# A Minibinder Against Maltose O-Acetyltransferase/WcaF

## The starting design

The starting design is an 84-residue minibinder that lays its second and third helices against a mostly helical site on an Actinomycetes protein, maltose O-acetyltransferase/putative colanic acid biosynthesis acetyltransferase WcaF.

Target sequence: MGRRGELLFNRVVTHVPSNALRIRTLRALGADLGEHVYLFGSSEVLEPGNLRIAGRCHVGRFCQVDARGGIDIGWDVVIASHVLLVTADHDLRDPGFPGRLGPISIGDRAWLASRSTVVRGVTIGEGAVVAAGAVVTEDVPPWTIVGGVPAKPIGERPREQHYRIDYGPERY

Starting binder sequence: PSREEFRAPFEEFEKRFLGYAAQLPDYYRDGIEEILQMLHDHFLQVLEDNREGLSDEAIKELTEGLAELRFLVDTIREVAKILQ

Modelled complex:
């Protein structure tokens, strides 16, 4: 399903009000998406074949899911609107300005709030919280709340979380 | 397989794709035209580069191009059904 299928998703399908169609299309493009994955409209996905989402996850509107370096998302993760997951950058110290890829891993029950950014090579631990607008440049320990640019620890999240992300059929 | 065995089904699927695309609101059409044009140009270039006969590499590229176009047709058909 080459690059044109990815373009069809990002330019057309992502804007169609049907989560079922968006998910089915991404699976056909190679994404490994488990049960109850809700990818809300107008988010884009680069290199869907490198995207894995375990299940019961919410990915908000207007996100960039750049899986060129690989993205692995666990269970019951909430990614709010306008979040950037960026698995690529350039080596600014090399005169050739070469591209670099590195994976992002997001643990179960993590919550990435609106307009946050996670860069190449970062692991977000289980239950971690990334505050709105934060830019995460380093791994976030489990159950840790980080904020700011660059993100720093600002607190801890209570470990007793009882929710499951299951909205039922026909969300958007 | 001959060049015509690739050209004929490609042209048929292009017509189907454009037919479904014509059923969509204008907002969706600009993104669609560029995608089809990219595939069209590549497919025809492979045929032109192999006027005297299809290499194994050309057969692979044309086979993949038809599969890709079929995927685009199936997808846009579903989009049209949802948006009607």
């Amino acid at each position: 399903m080459g690059r044109r299928g990815e373009l069809l998703f990002n330019r057309v399908v992502t804007h169609v009000p049907s989560n079922a169609l968006r998910i089915r299309t991404l699976r056909a493009l190679g994404a490994d998406l488990g049960e109850h994955v809700y990818l809300f409209g107008s988010s884009e996905v680069l290199e869907p074949g490198n995207l894995r989402i375990a299940g019961r996850c919410h990915v908000g509107r207007f996100c960039q899911v750049d899986a060129r370096g690989g993205i692995d998302i666990g269970w019951d993760v909430v990614i709010a609107s306008h979040v950037l997951l960026v698995t690529a950058d350039h080596d600014l110290r090399d005169p050739g300005f070469p591209g670099r890829l590195g994976p992002i891993s997001i643990g179960d029950r993590a919550w990435l709030a609106s307009r946050s950014t996670v860069v190449r090579g970062v692991t977000i631990g289980e239950g971690a919280v990334v505050a709105a607008g934060a830019v995460v440049t380093e791994d976030v320990p489990p159950w840790t709340i980080v904020g700011g640019v660059p993100a720093k620890p600002i607190g801890e999240r209570p470990r007793e979380q009882h929710y499951r992300i299951d909205y039922g059929p026909e969300r958007y | 397989p001959s060049r015509e065995e690739f050209r004929a089904p490609f042209e048929e699927f292009e017509k189907r794709f454009l037919g479904y695309a014509a059923q969509l609101p204008d907002y969706y059409r600009d993104g669609i035209e560029e995608i089809l044009q990219m595939l069209h140009d590549h497919f025809l270039q492979v045929l032109e580069d192999n006027r005297e006969g299809l290499s194994d590499e050309a057969i692979k590229e044309l086979t993949e191009g038809l599969a890709e176009l079929r995927f685009l047709v199936d997808t846009i058909r579903e989009v049209a059904k949802i948006l009607q």

All structures and binding outcomes described here come from computation, and none has been measured.

On binder helix 2, Tyr27 and Tyr28 rest against target His15, Ile32 meets target Val12, and Ile35, Met38 and Leu39 cover target Arg4, Leu7 and Leu8. On helix 3, Phe71, Leu72, Thr75, Val79 and Ile82 follow a largely nonpolar strip that includes target Met1, Leu8, Val12, Val16 and Leu21. Binder Glu68, Glu34 and Glu78 form salt bridges with target Arg4, Arg11 and Arg24, respectively.

Each mutant is made from the incumbent, the best design so far, and compared with it. Changes are always to the binder.

## A binder loop and the surface around target Arg11

With Arg51Lys, predicted affinity is essentially unchanged. Position 51 lies in the loop between helices 2 and 3, where neither side chain keeps a steady contact with the target. The swap also preserves the positive charge, so there is little reason to expect an effect. The starting design remains the incumbent.

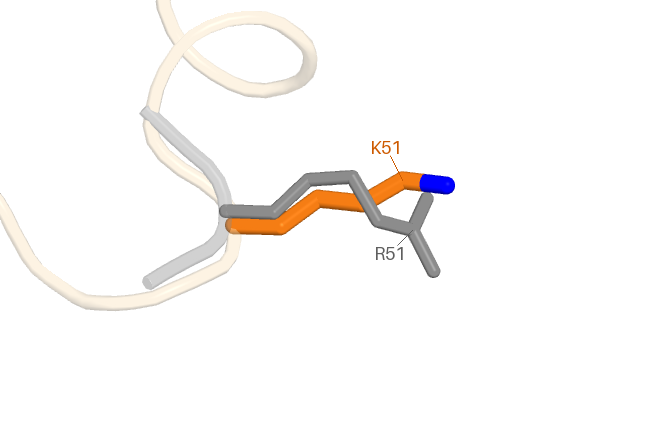
Arg51Lys, with no target residue near enough to draw; close-ups show the old side chain in gray, the new one in orange and target residues in blue. The close-ups each come from a single predicted structure, whose polar contacts are dashed; a bond that most other predictions lack is treated as absent in the text.

Gly31Ala makes the modelled interaction stronger. Glycine at this helix 2 position only grazes target Arg11, whereas the methyl group of alanine packs against it. Arginine has a hydrocarbon stem that can accept such a contact, and alanine also favors a helix more than glycine does. Either effect could contribute. Ala31 is carried forward.

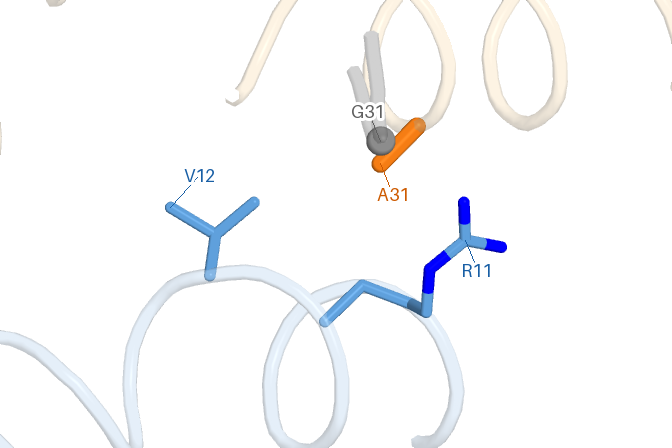
Gly31Ala beside target Arg11 and Val12.

The mutant Leu24Phe/Ala31Leu/Glu68Asp is expected to reduce affinity sharply. Before the changes, loop residue Leu24 brushes target Val12, Ala31 lies against target Arg11, and Glu68 pairs with target Arg4. Afterward, the model cannot place the binder reliably, so the new contacts are unknown. Two side chains grow and an acidic one shortens, and this mutant alone cannot say which matters. The incumbent stays.

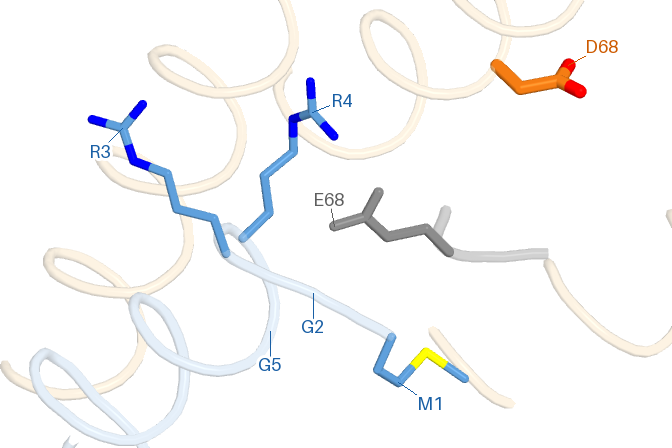
Glu68Asp near target Met1, Arg4 and Gly5, with the mutant laid onto the earlier design's pose.

For Ala31Leu alone, predicted affinity is much lower. Again no dependable binding arrangement emerges. This change is therefore enough to account for the previous result, although it does not show that the other two are harmless. The space beside target Arg11 probably admits a methyl group but not a branched, four-carbon side chain. Ala31 is retained.

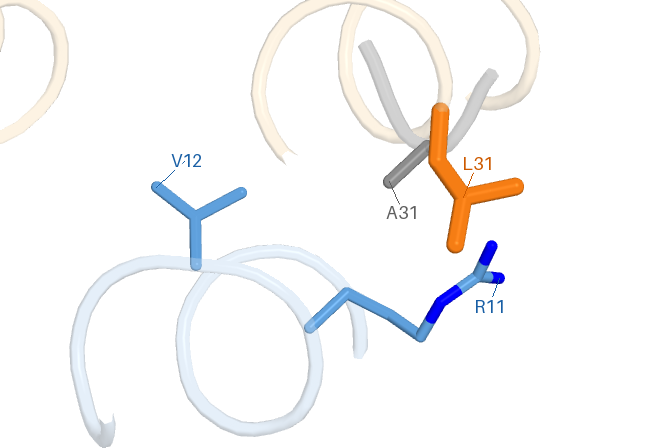
Ala31Leu beside target Arg11 and Val12, with the mutant laid onto the earlier design's pose.

Under Ile35Arg/Thr75Ile/Val79Leu, the modelled interaction gets far weaker. In the incumbent, Ile35 packs against target Leu7 and Leu8, Thr75 against target Leu8, and Val79 against target Val12 and Val16. The mutant's placement is too uncertain to reveal what replaces these contacts. A charge among leucines could be costly, as could extra bulk along helix 3, but the effects cannot be separated. None of the changes is kept.

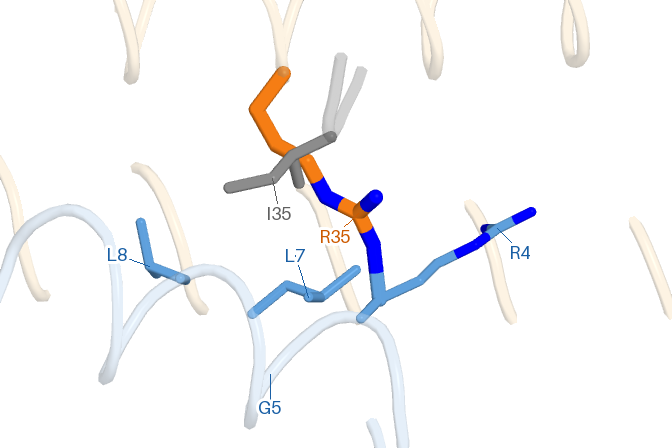
Ile35Arg with target Arg4, Gly5, Leu7 and Leu8.

Glu34Trp is expected to reduce affinity greatly. The glutamate on helix 2 touches target Leu7 and forms a salt bridge with target Arg11. Tryptophan cannot supply that negative charge, and the model finds no convincing position for the mutant. Loss of the ion pair and the bulk of the indole ring are both plausible causes. Glu34 stays.

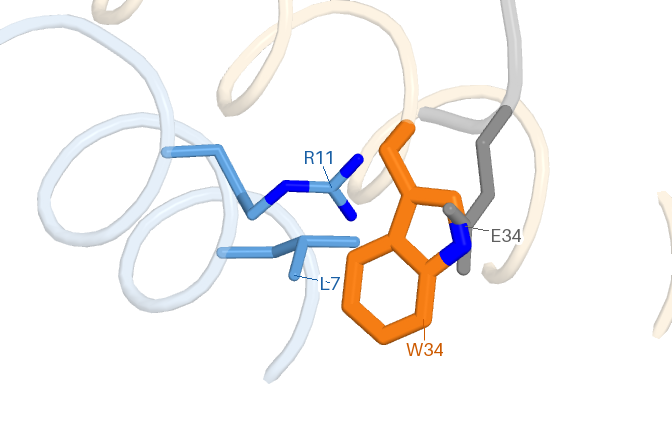
Glu34Trp near target Leu7 and Arg11, with the mutant laid onto the earlier design's pose.

## Helices 2 and 3 along target Gly5, Leu8 and Val12

Leu72Phe is expected to enhance affinity. Leucine on helix 3 packs against target Arg4 and Leu8, and phenylalanine keeps both while also reaching target Gly5. Because glycine has no side chain, it leaves a shallow space on a helix surface that a flat ring can plausibly cover. Binder Glu68 gives up its packing against target Arg4, but the overall balance favors the mutant, which becomes the incumbent.

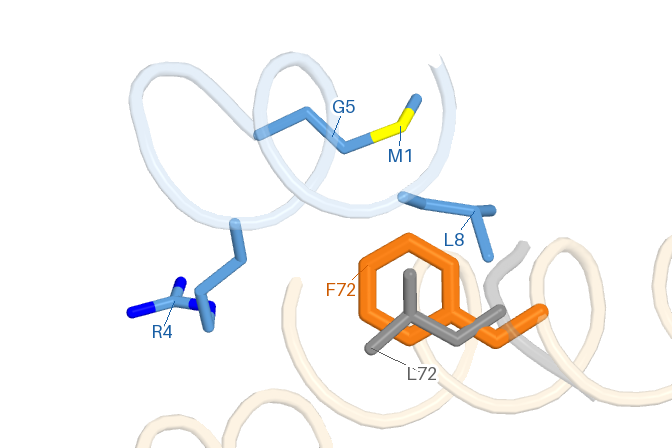
Leu72Phe with target Met1, Arg4, Gly5 and Leu8.

With Ile32Ser/Arg51Lys/Glu52Gly, predicted affinity is higher. Ile32 on helix 2 packs against target Val12, which the smaller serine hardly reaches. Loop positions 51 and 52 have no lasting target contact before or after.

The new contacts arise elsewhere. Binder Tyr27 hydrogen-bonds to the backbone of target Arg11 and packs against target His15, while binder Tyr28 hydrogen-bonds to the backbone of that histidine. Meanwhile, binder Tyr28 leaves target Val12 and binder Ile76 leaves target Leu8. A smaller residue at 32 may let helix 2 settle differently, or Gly52 may relax the loop. Arg51Lys was neutral alone, but the other two changes are not isolated. All three are carried forward.

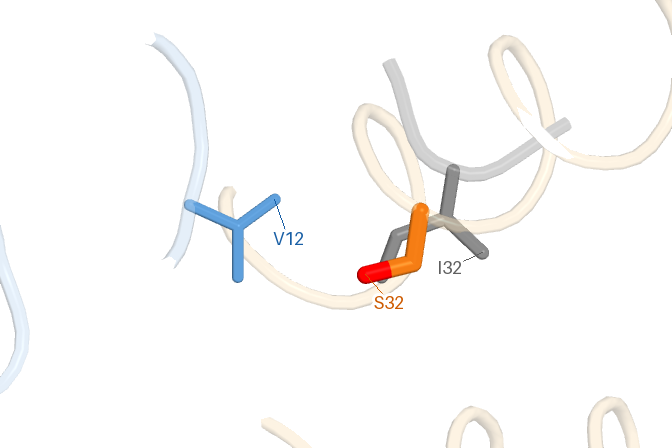
Ile32Ser beside target Val12.

Glu34Asp/Phe72Leu/Ile82Ala makes the modelled interaction weaker. The shorter Asp34 loses the salt bridge to target Arg11, and Leu72 no longer reaches target Gly5. Near the end of helix 3, Ile82 covers target Val16, Pro17, Ser18 and Leu21, whereas alanine only skims target Val16 and Leu21. Binder Glu68 gains a hydrogen bond to the backbone of target Arg4, among other shifts, but these evidently do not compensate. The result agrees with the earlier preference for Phe72, though any of the shortened side chains could contribute. The incumbent stands.

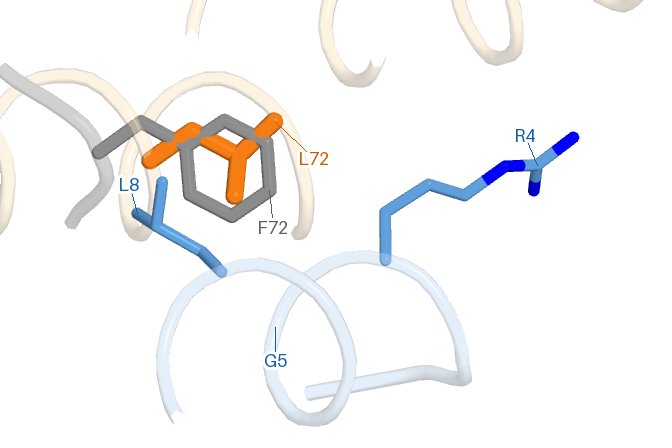
Phe72Leu with target Arg4, Gly5 and Leu8.

## Contacts with target His15, Arg4 and Arg11

Tyr28Phe leaves predicted affinity about the same. The tyrosine on helix 2 packs against target His15 and Val16 and hydrogen-bonds to the backbone of the histidine. Phenylalanine lacks the hydroxyl and loses that bond, packing instead against target Val12 and His15. The bond thus seems dispensable, perhaps because the new packing offsets it. The incumbent keeps Tyr28.

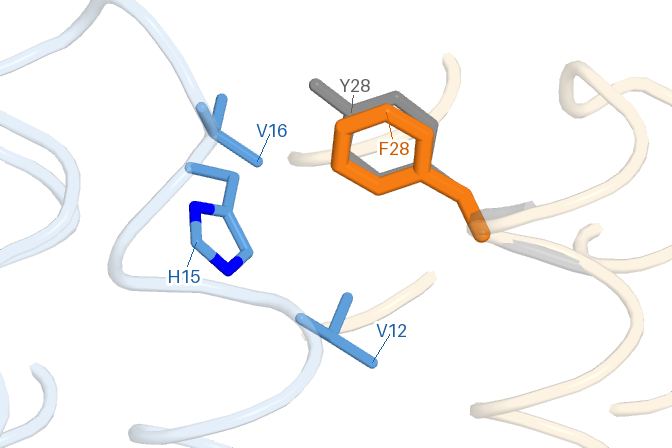
Tyr28Phe with target Val12, His15 and Val16.

With Glu68Tyr, the modelled interaction gets much weaker. The glutamate on helix 3 packs against target Met1 and Arg4 and forms a salt bridge with the arginine. Tyrosine stays against target Met1 and hydrogen-bonds to the backbone of target Met1 and Gly2, but loses the arginine. Binder His42 now touches target Arg4, while binder Met38, Glu78 and Val79 lose contact with target Arg4, Leu21 and Val12, respectively. Hydrogen bonds to a probably mobile chain end appear to be a poor exchange for the ion pair and this packing. Glu68 is retained.

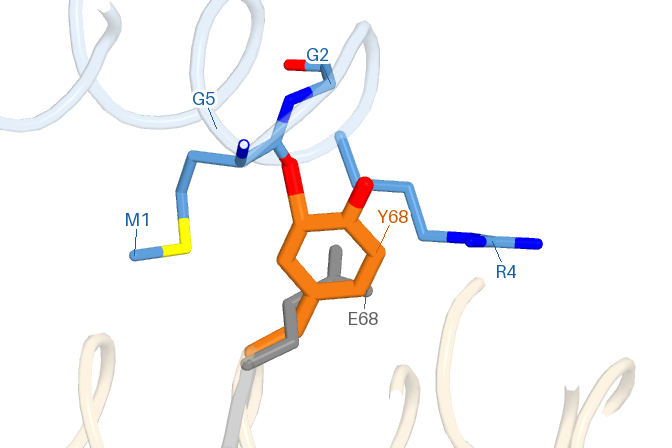
Glu68Tyr with target Met1, Gly2, Arg4 and Gly5.

For Ala31Gly, predicted affinity is lower. In the present incumbent, alanine touches target Arg11 and Val12 only lightly, and glycine does likewise, so direct packing explains little. Binder Tyr27, however, trades its hydrogen bond to the backbone of target Arg11 for one to target His15. Alanine has now been favored over glycine in two settings, possibly because it steadies helix 2. It remains in place.

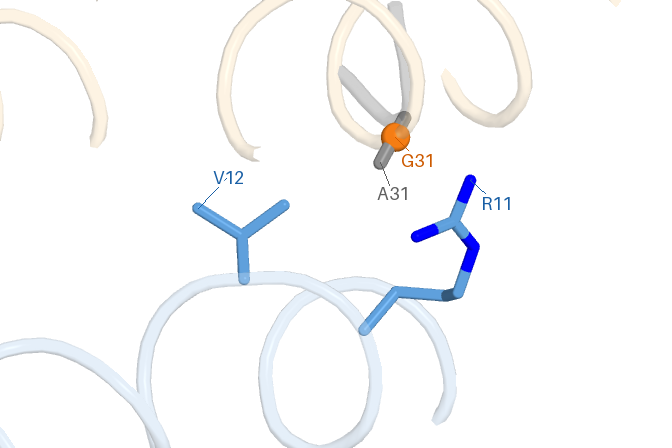
Ala31Gly beside target Arg11 and Val12.

Tyr28Gln produces no clear change in predicted affinity. Glutamine gives up the tyrosine's contacts with target His15 and Val16, instead packing against target Val12 and hydrogen-bonding to its backbone. Binder Tyr27 also loses its contacts with target Arg11 and His15, and the packing on target Arg4 passes from binder Glu68 to Ile35. Position 28 apparently needs no aromatic ring, and this end of the interface seems able to adopt alternative arrangements of similar value. The incumbent is unchanged.

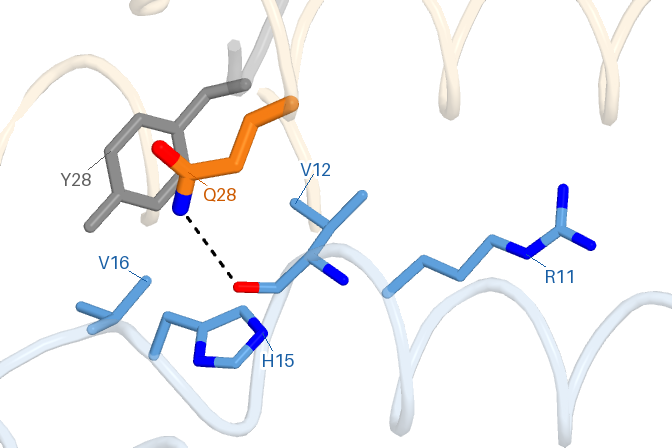
Tyr28Gln with target Arg11, Val12, His15 and Val16.

## The middle of binder helix 2

Ile35Met is expected to reduce affinity. Both side chains pack against target Leu7, Leu8 and Arg11, so the identity of their partners does not explain the difference. Elsewhere, binder Phe71 and His42 gain contacts, while binder Met38, Glu78 and Ile82 lose target Arg4, Leu21 and Pro17, respectively. Compact, branched isoleucine may fit this patch more precisely than long, flexible methionine. Ile35 is kept.

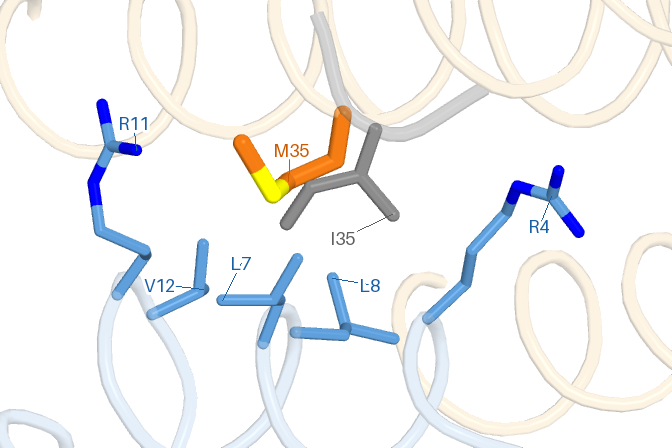
Ile35Met with target Arg4, Leu7, Leu8, Arg11 and Val12.

With Ile35Pro, predicted affinity is far lower. Proline holds none of isoleucine's contacts with target Leu7, Leu8 and Arg11, and binder Met38 also parts from target Leu7. Proline cannot donate a backbone hydrogen bond, so it probably distorts helix 2 as well as vacating a nonpolar patch. The incumbent stays.

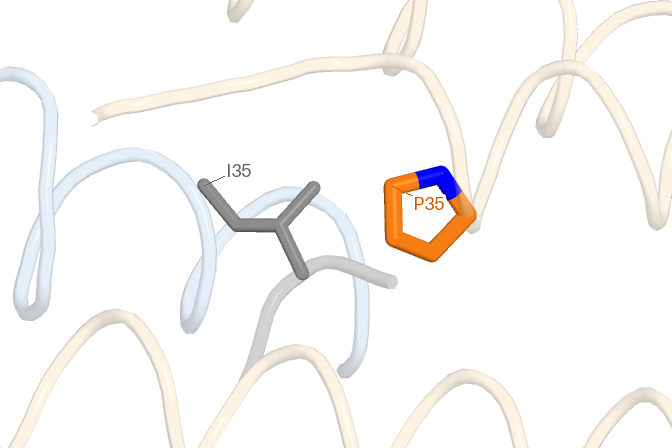
Ile35Pro, with the old binder laid onto the new pose and no target residue near enough to draw.

Ser32His makes the modelled interaction much weaker. Serine lightly touches target Val12, while histidine makes no persistent target contact. Binder Tyr28 loses its packing against target His15 and Val16, and binder Leu83 leaves target Pro17. Size alone is an incomplete explanation, since earlier designs accommodate isoleucine here. The rigid, polar ring may fit poorly and displace this end of the binder. Ser32 is retained.

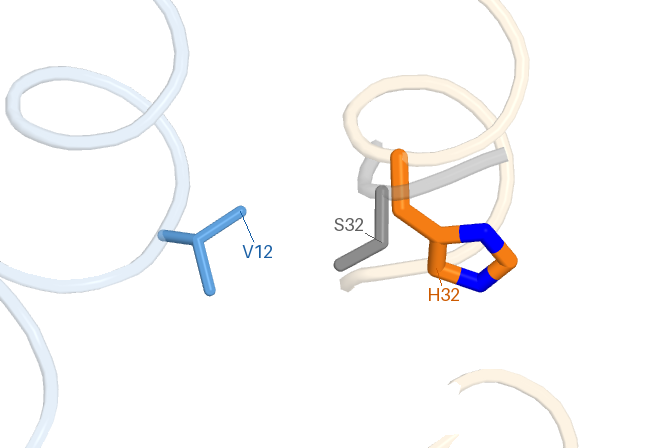
Ser32His beside target Val12.

Lys15Glu/Leu39Lys/Lys60Asp is expected to reduce affinity. Positions 15 and 60, on helices 1 and 3, have no steady target contact in either form. Leu39 packs against target Arg4, but lysine scarcely touches it. Binder Glu68 also loses its salt bridge to that arginine and gains a hydrogen bond to the backbone of target Gly5. Placing a positive charge near the arginine is a plausible cause, although the two distant charge reversals cannot be excluded. These changes are not adopted.

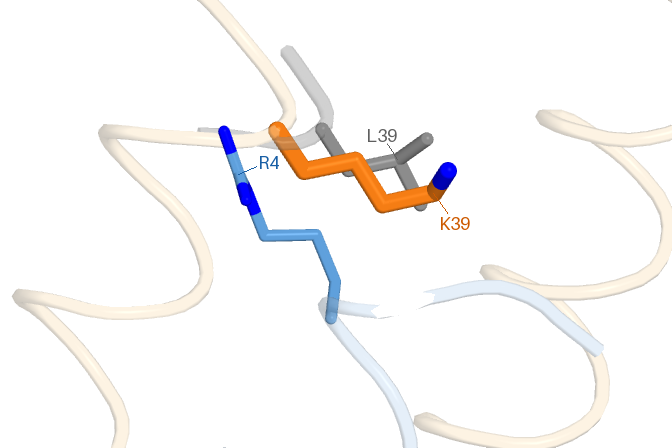
Leu39Lys beside target Arg4.

## The complete interface

The best design overall carries Gly31Ala/Ile32Ser/Arg51Lys/Glu52Gly/Leu72Phe. Its predicted affinity is much higher than that of the starting design, and its interface is modelled with confidence.

Final binder sequence: PSREEFRAPFEEFEKRFLGYAAQLPDYYRDASEEILQMLHDHFLQVLEDNKGGLSDEAIKELTEGLAELRFFVDTIREVAKILQ

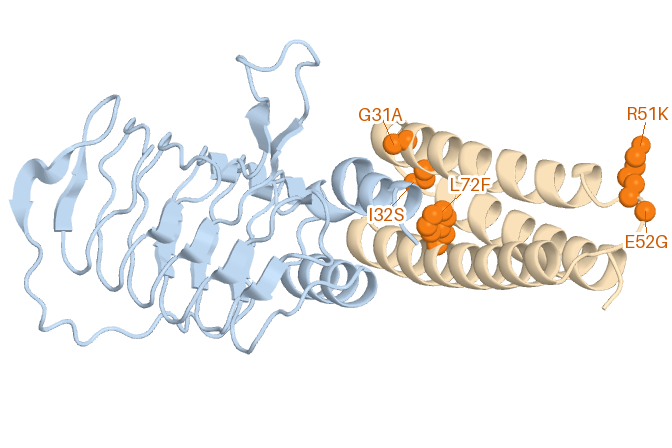
The final complex, with the target in pale blue, the binder in pale orange and the side chains that differ from the start as orange spheres.

The predictions favor a closely fitted nonpolar center flanked by acidic side chains. Binder position 35 is best served by isoleucine against target Leu7, Leu8 and Arg11, and position 72 by phenylalanine over target Arg4, Gly5 and Leu8. Glutamates at binder positions 34 and 68 supply the charge and reach to pair with target Arg11 and Arg4. Binder Met38, Leu39, Phe71, Thr75, Val79 and Ile82 extend the packing, although none is tested alone.

Binder position 31 favors alanine over both glycine and leucine. Serine suits position 32, though its advantage over isoleucine appears only alongside the loop changes. Position 28 is more permissive, accepting tyrosine, phenylalanine or glutamine.

The predictions argue against large aromatics in place of either glutamate, histidine at 32, and methionine or especially proline at 35. With less certainty, because the evidence comes from combined changes, they also disfavor shortening the side chains at 34 and 82, or placing positive charge at 35 or 39, near the target's own arginines.